Client: The target is an anti-sigma factor antagonist from a Planctomycetota bacterium, possibly a single domain: MAELFRTQPVEGSHERYELSLSGRIYADSAPALKEHLIGLADKGLKQLLVDGSELEQIDSSGLNVFVHLLKKIRPEGGKIVFYGLNDNIRRVFSITKLETVMGVEADRAAAAGSLGS

The starting design is a 64-residue minibinder: QESLEEAIERFVSFLQRYLESGDDGGSAKDDREVDKLFERLFEALERYREEDEDEEARRRRRAR

Co-folded model of the target and the binder:
């Protein structure tokens, strides 16, 4: 299987991670992604910067991973922000109103800025 | 068959409570409910996309 997601800490922070998504995130890959991200939240992740520039498609199982993560980190001020999403995926965020609870920005600089310091 | 508008309303209504309850306030039942509502939302969204694509295809046939 090609690598579908990769995480790395953002330089200088124990609480901010960058997640890179690629390909198609469906029900067969969503559980692994969820387990990984929840594990990071248990270790102190509070801010997730999501690079979706190589993400081709994502379904409800994949998007639900982020809803569950947000529920876990939001009480401690945590946030999730996506960037680089293609037009179809951005439309999904708009129609579903996920953009009202998670950030969606055009590029990494805007996304990182929305998380603040 | 549930409309896209109905699916959005149910999901958004529940989502606000789900996120505000936090990890300690959530339950396995709430987790399953948000998953179910999101699946229904996505199913309605896919039907909406199919209808939009069908309309565009009809426009192209008329335009020649």
């Amino acid at each position: 299987m090609a690598e579908l997601f990769r995480t790395q800490p953002v330089e200088g922070s124990h609480e901010r991670y960058e997640l890179s998504l690629s390909g198609r995130i469906y029900a067969d890959s969503a559980p692994a992604l969820k387990e990984h991200l929840i594990g990071l939240a248990d270790k102190g992740l509070k801010q997730l910067l999501v690079d979706g520039s190589e993400l081709e498609q994502i379904d409800s199982s994949g998007l639900n991973v982020f809803v569950h993560l947000l529920k876990k980190i939001r009480p401690e001020g945590g946030k999730i922000v996506f960037y680089g999403l293609n037009d179809n995926i951005r439309r999904v965020f708009s129609i579903t109103k996920l953009e009202t609870v998670m950030g969606v920005e055009a590029d990494r600089a805007a996304a990182a800025g929305s998380l603040g310091s | 068959q549930e409309s896209l508008e109905e699916a959005i309303e149910r999901f958004v209504s529940f989502l606000q409570r789900y996120l505000e309850s936090g990890d300690d306030g959530g339950s396995a039942k709430d987790d399953r409910e948000v998953d179910k509502l999101f699946e229904r939302l996505f199913e309605a969204l896919e039907r909406y996309r199919e209808e939009d694509e069908d309309e565009e295809a009809r426009r192209r046939r008329r335009a020649r």

Where does it sit?

Consultant: Its two helices lie across a hydrophobic target patch formed by L63, V67, L70, V92, I95, L98 and V101, bordered by polar residues including S60, N64, H68, K71, T96 and K97. All structures and binding effects here are computed, with none measured experimentally.

Client: The first trial is F to M at position 42, in helix 2, where F42 touches target D59, S60, L63 and V92. Does that undermine the starting design?

Consultant: No, it is predicted to keep pace. M42 gives up target D59 and L63 but holds S60 and V92. A long, flexible nonpolar chain apparently reaches far enough.

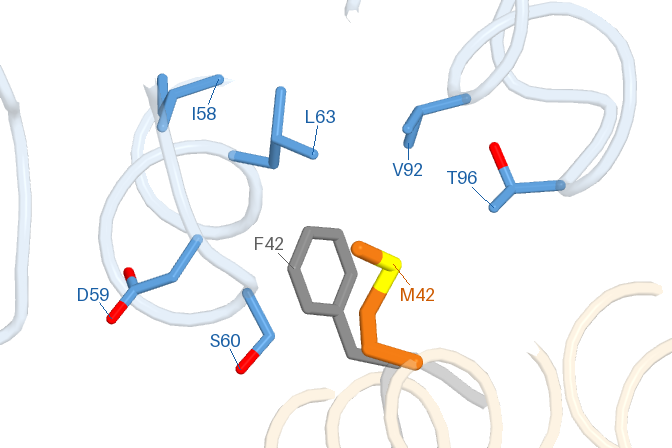
F to M at position 42 near target S60, L63 and V92, with the old side chain gray, the new orange and target residues blue. Only one of the repeated predictions is pictured each time, with dashes for its possible hydrogen bonds; some don't hold up in repeat predictions, and the text doesn't count them.

Client: Take Y to Q at position 18, in helix 1, plus F to Q at position 42. Y18 lies against target V67 and K71 and hydrogen-bonds to H68 and, through backbone, K71. Would predicted binding rise or fall?

Consultant: Fall, most likely, and no reliable bound arrangement emerges. Polar amides probably cover nonpolar surface poorly, though neither swap can be blamed individually.

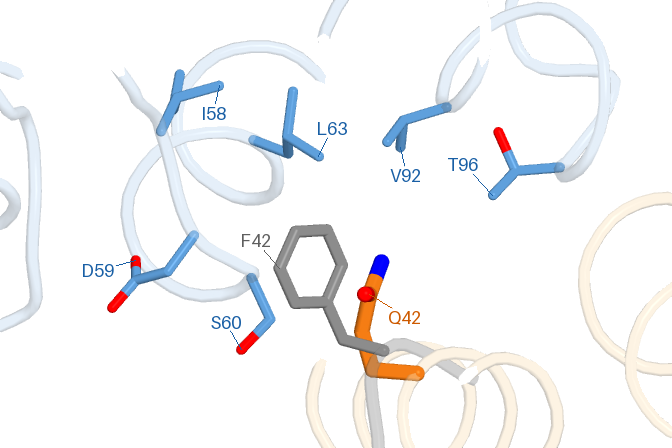
F to Q at position 42, with target S60, L63 and V92.

Client: Assess V to K at position 34, in helix 2. V34 only grazes target N64, V67 and H68.

Consultant: Predicted affinity holds, so the starting design remains the current lead. K34 contacts all three and hydrogen-bonds to N64, but binder Y18 and D35 lose their bonds to target H68. Gains and losses may cancel.

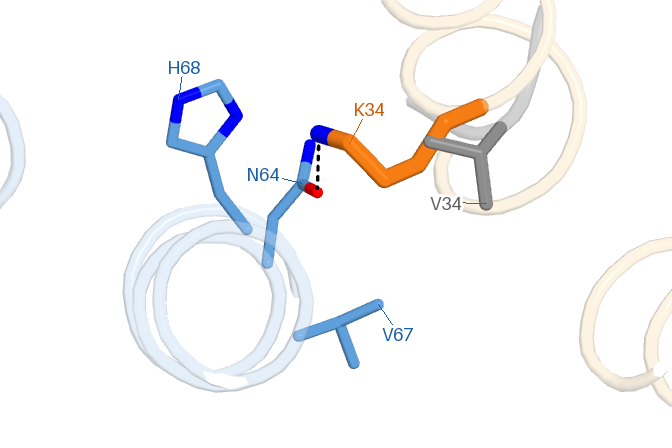
V to K at position 34, with target N64, V67 and H68.

Client: Would V to H at position 12, where helix 1 rests on target K97, be a step backward?

Consultant: No, a predicted step forward, and it becomes the current lead. H12 still meets K97, while binder F38 picks up target T96. A polar ring may suit this polar edge, but the contacts explain little.

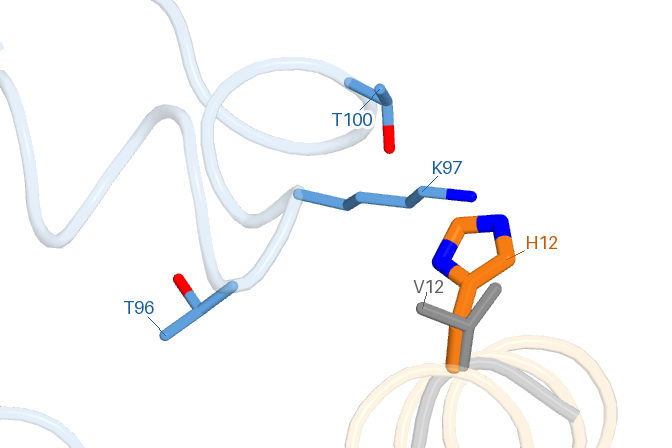
V to H at position 12, with target T96, K97 and T100.

Client: Is modelled binding worse or better with G to T at position 26, a loop residue without lasting target contact?

Consultant: Neither, in the predictions, so it is not kept. T26 also stays clear of the target.

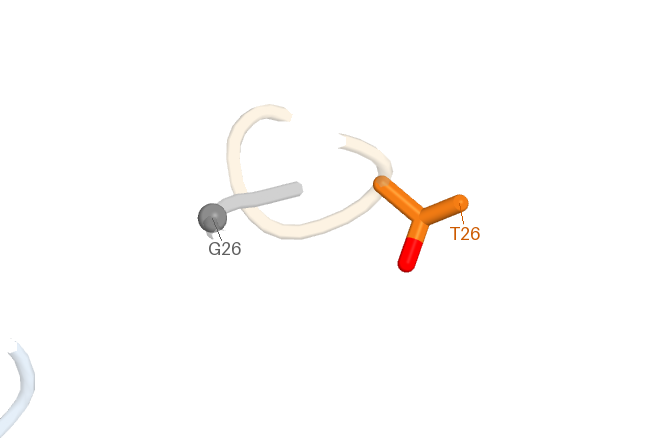
G to T at position 26, with the old binder overlaid on the new pose and no target residue nearby.

Client: Binder D31, in helix 2, leans on target H68. Does D to Y at position 31 do anything?

Consultant: Yes, it weakens predicted binding and leaves the placement uncertain. Without dependable contacts, the cause is unclear.

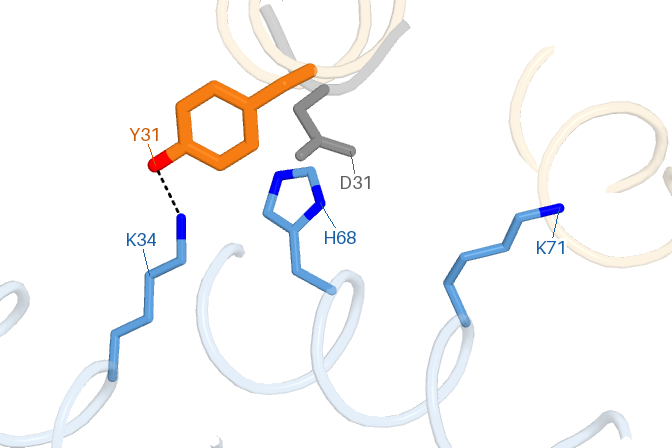
D to Y at position 31, with target K34, H68 and K71.

Client: Consider Y to F at position 18 with F to G at position 38. Y18 touches target V67 and K71; F38, in helix 2, covers target L63, N64, T96 and L98. Does the pair undermine the current lead?

Consultant: No, it is expected to keep pace, and is not adopted. F18 preserves those contacts, while G38 merely brushes target S60 and N64. A large ring at 38 seems dispensable, at least alongside F18.

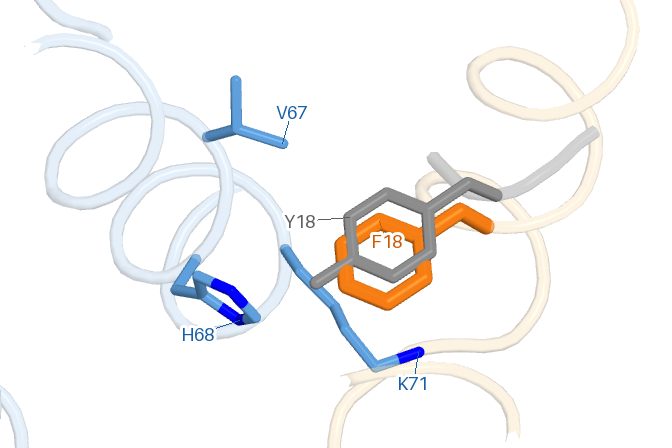
Y to F at position 18, with target V67, H68 and K71.

Client: Would D to E at position 35 be expected to raise or lower binding? D35, in helix 2, hydrogen-bonds to target N64 and H68.

Consultant: Neither is predicted, so D35 stays. E35 touches both but bonds only to H68. The longer acid probably serves this polar edge about equally well.

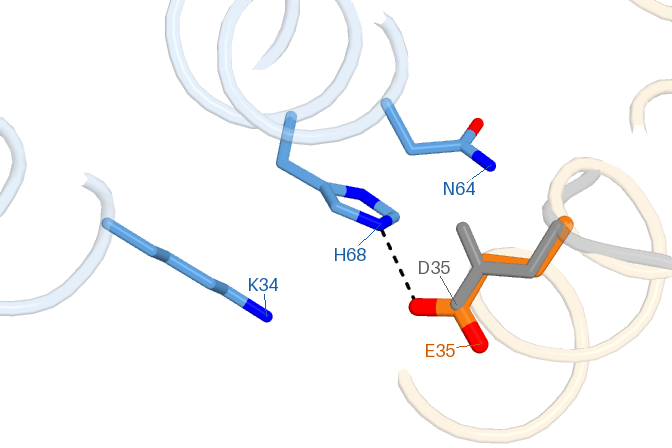
D to E at position 35, with target K34, N64 and H68.

Client: Assess F to L at position 11 with G to E at position 22. F11, in helix 1, sits on target L98; G22, in the loop, skims target K71 and P75.

Consultant: The variant is predicted to lose affinity and has no trustworthy docked position. Leucine may cover L98 less well, or the loop may need glycine's flexibility; this trial cannot separate them.

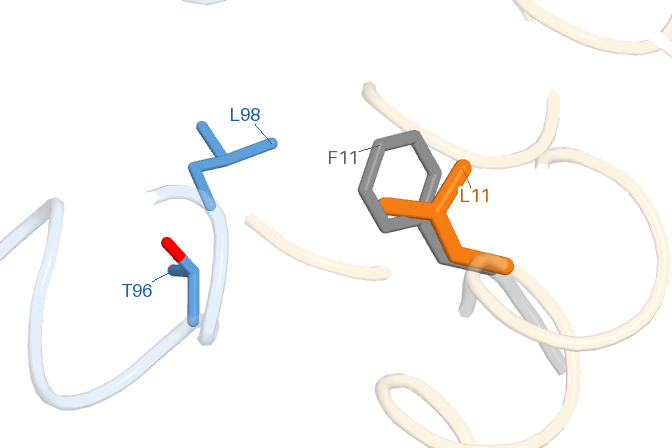
F to L at position 11, with target T96 and L98.

Client: Would F to L at position 42 be a step backward? F42 still spans target D59, S60, L63 and V92.

Consultant: Yes, modelled binding worsens. L42 retains only S60. Methionine and phenylalanine both reach V92, so the shorter, branched leucine probably lacks reach.

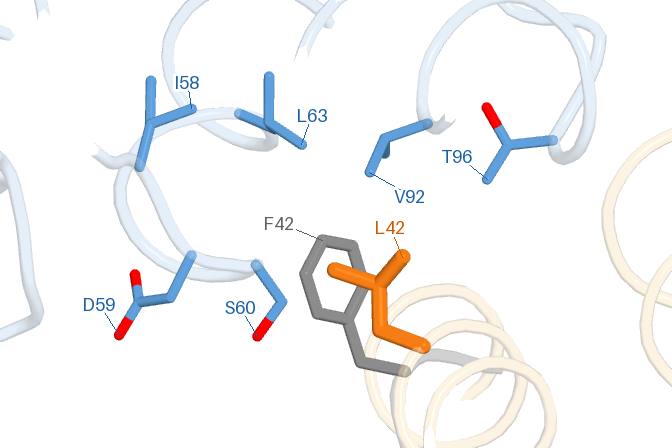
F to L at position 42, with target S60, L63 and V92.

Client: Is computed binding worse or better with L to Q at position 15, where helix 1 meets target V101?

Consultant: Far worse, by prediction, with no credible bound structure. Glutamine likely buries an amide against nonpolar surface that offers it no hydrogen-bond partners.

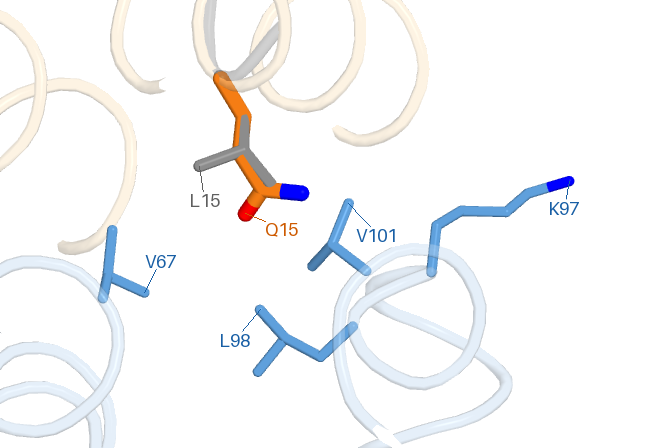
L to Q at position 15, with target V67, K97, L98 and V101.

Client: Does I to V at position 8, with Y to F at position 18, change anything? In the current lead, I8 in helix 1 touches target K97, and Y18 touches target V67 and K71.

Consultant: Yes, it strengthens predicted binding, and both swaps carry forward. V8 meets target T96 and K97, F18 retains contact with K71, and binder L4 reaches target I95. Helix 1 may settle more snugly, but neither swap earns the credit alone.

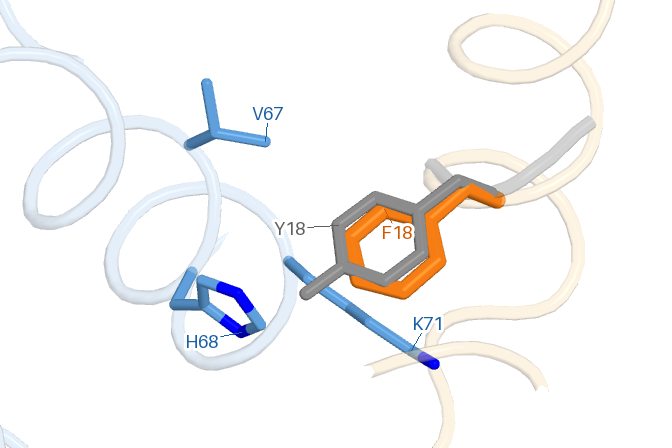
Y to F at position 18, with target V67, H68 and K71.

Client: Does F to L at position 38 undermine the current lead? F38 now contacts target S60, L63, N64, V67 and L98.

Consultant: No, it is predicted to build on it, and is kept. L38 holds S60, L63 and N64. Binder H12 gains a hydrogen bond to target T100, and binder F42 regains target D59. A smaller nonpolar residue may let its neighbours seat better.

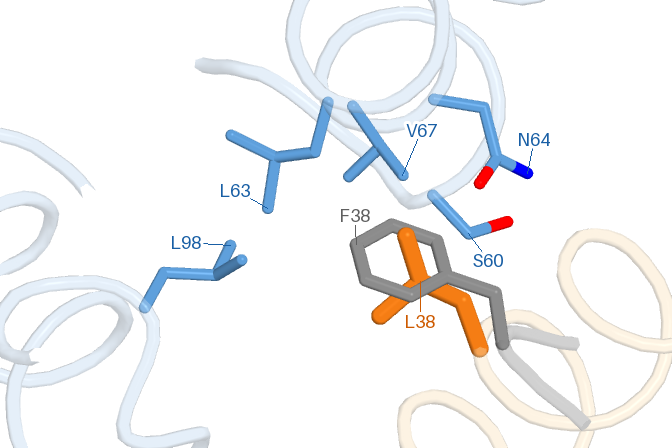
F to L at position 38, with target S60, L63, N64, V67 and L98.

Client: Would D to Y at position 31 plus E to R at position 39 be predicted to raise or lower binding? D31 touches target H68; E39, also in helix 2, hardly reaches target S60.

Consultant: Raise it, most likely, and both join the current lead. Y31 lies against target H68 and K71, while R39 remains marginal. Tyrosine alone fared worse in an earlier design, so the gain may depend on R39 or the intervening swaps.

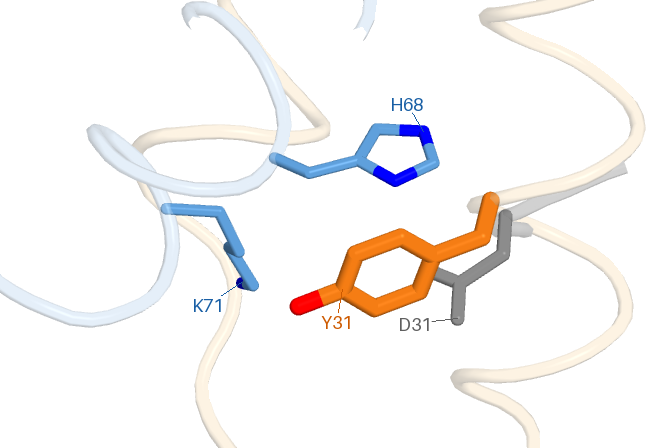
D to Y at position 31, with target H68 and K71.

Client: Assess L to D at position 38, where L38 rests on target S60, L63 and N64.

Consultant: A large affinity loss is predicted. D38 loses L63, and binder L15 loses target V101. Since glycine was tolerated in a paired swap, burying a charge is a likelier cause than reduced size.

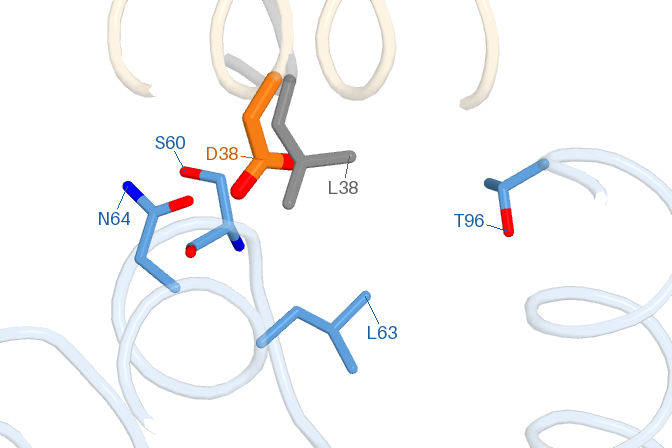
L to D at position 38, with target S60, L63, N64 and T96.

Client: Would E to R at position 51 with E to A at position 53 be a step backward? Both are in helix 2, without steady target contact.

Consultant: No, the prediction is more like standing still, and neither is kept. The new residues also stay off the target, which probably explains it.

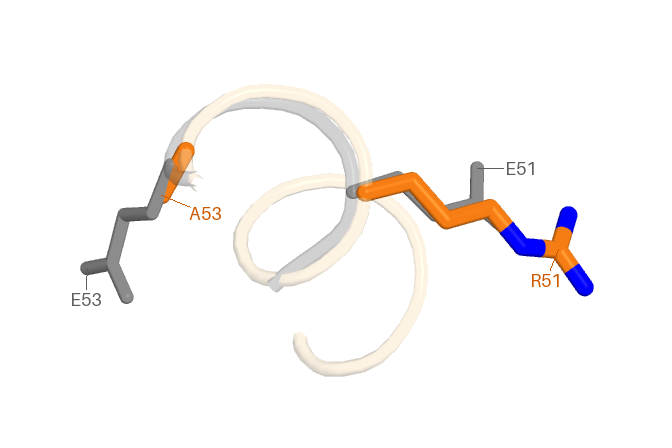
E to R at position 51 and E to A at position 53, with no target residue nearby.

Client: Which design comes out best, and what does this target want?

Consultant: The best carries V8, H12, F18, Y31, L38 and R39, and is predicted to bind far better than the start, with a confidently modelled interface: QESLEEAVERFHSFLQRFLESGDDGGSAKDYREVDKLLRRLFEALERYREEDEDEEARRRRRAR

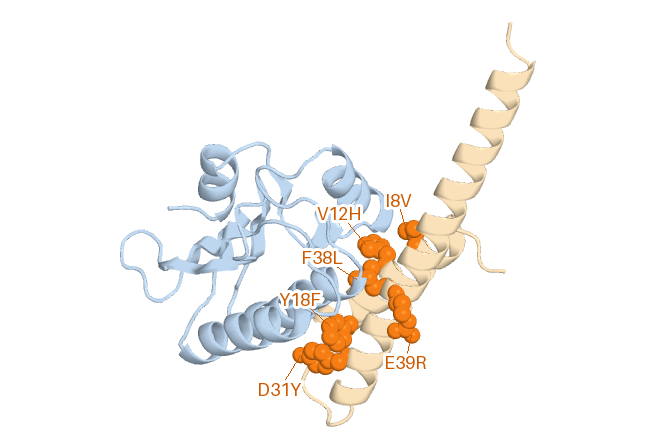
The final complex, target pale blue and binder pale orange, with changed side chains as orange spheres.

Consultant: The predictions favor a nonpolar core: binder L15 on target V101, a medium hydrophobic residue at 38 on target L63, and a long one, F or M, at 42 reaching target V92. Binder F11 on target L98 and L19 on target L70 and V101 complete it, though neither was varied alone.

At the edges, they favor binder H12 by target K97 and T100, an aromatic at 18 against target K71, and an acid at 35 bonding to target H68. Binder V8 and Y31 are supported only in combination with other swaps. Avoid glutamine at 15, aspartate at 38 and leucine at 42, and expect little from positions that never meet the target.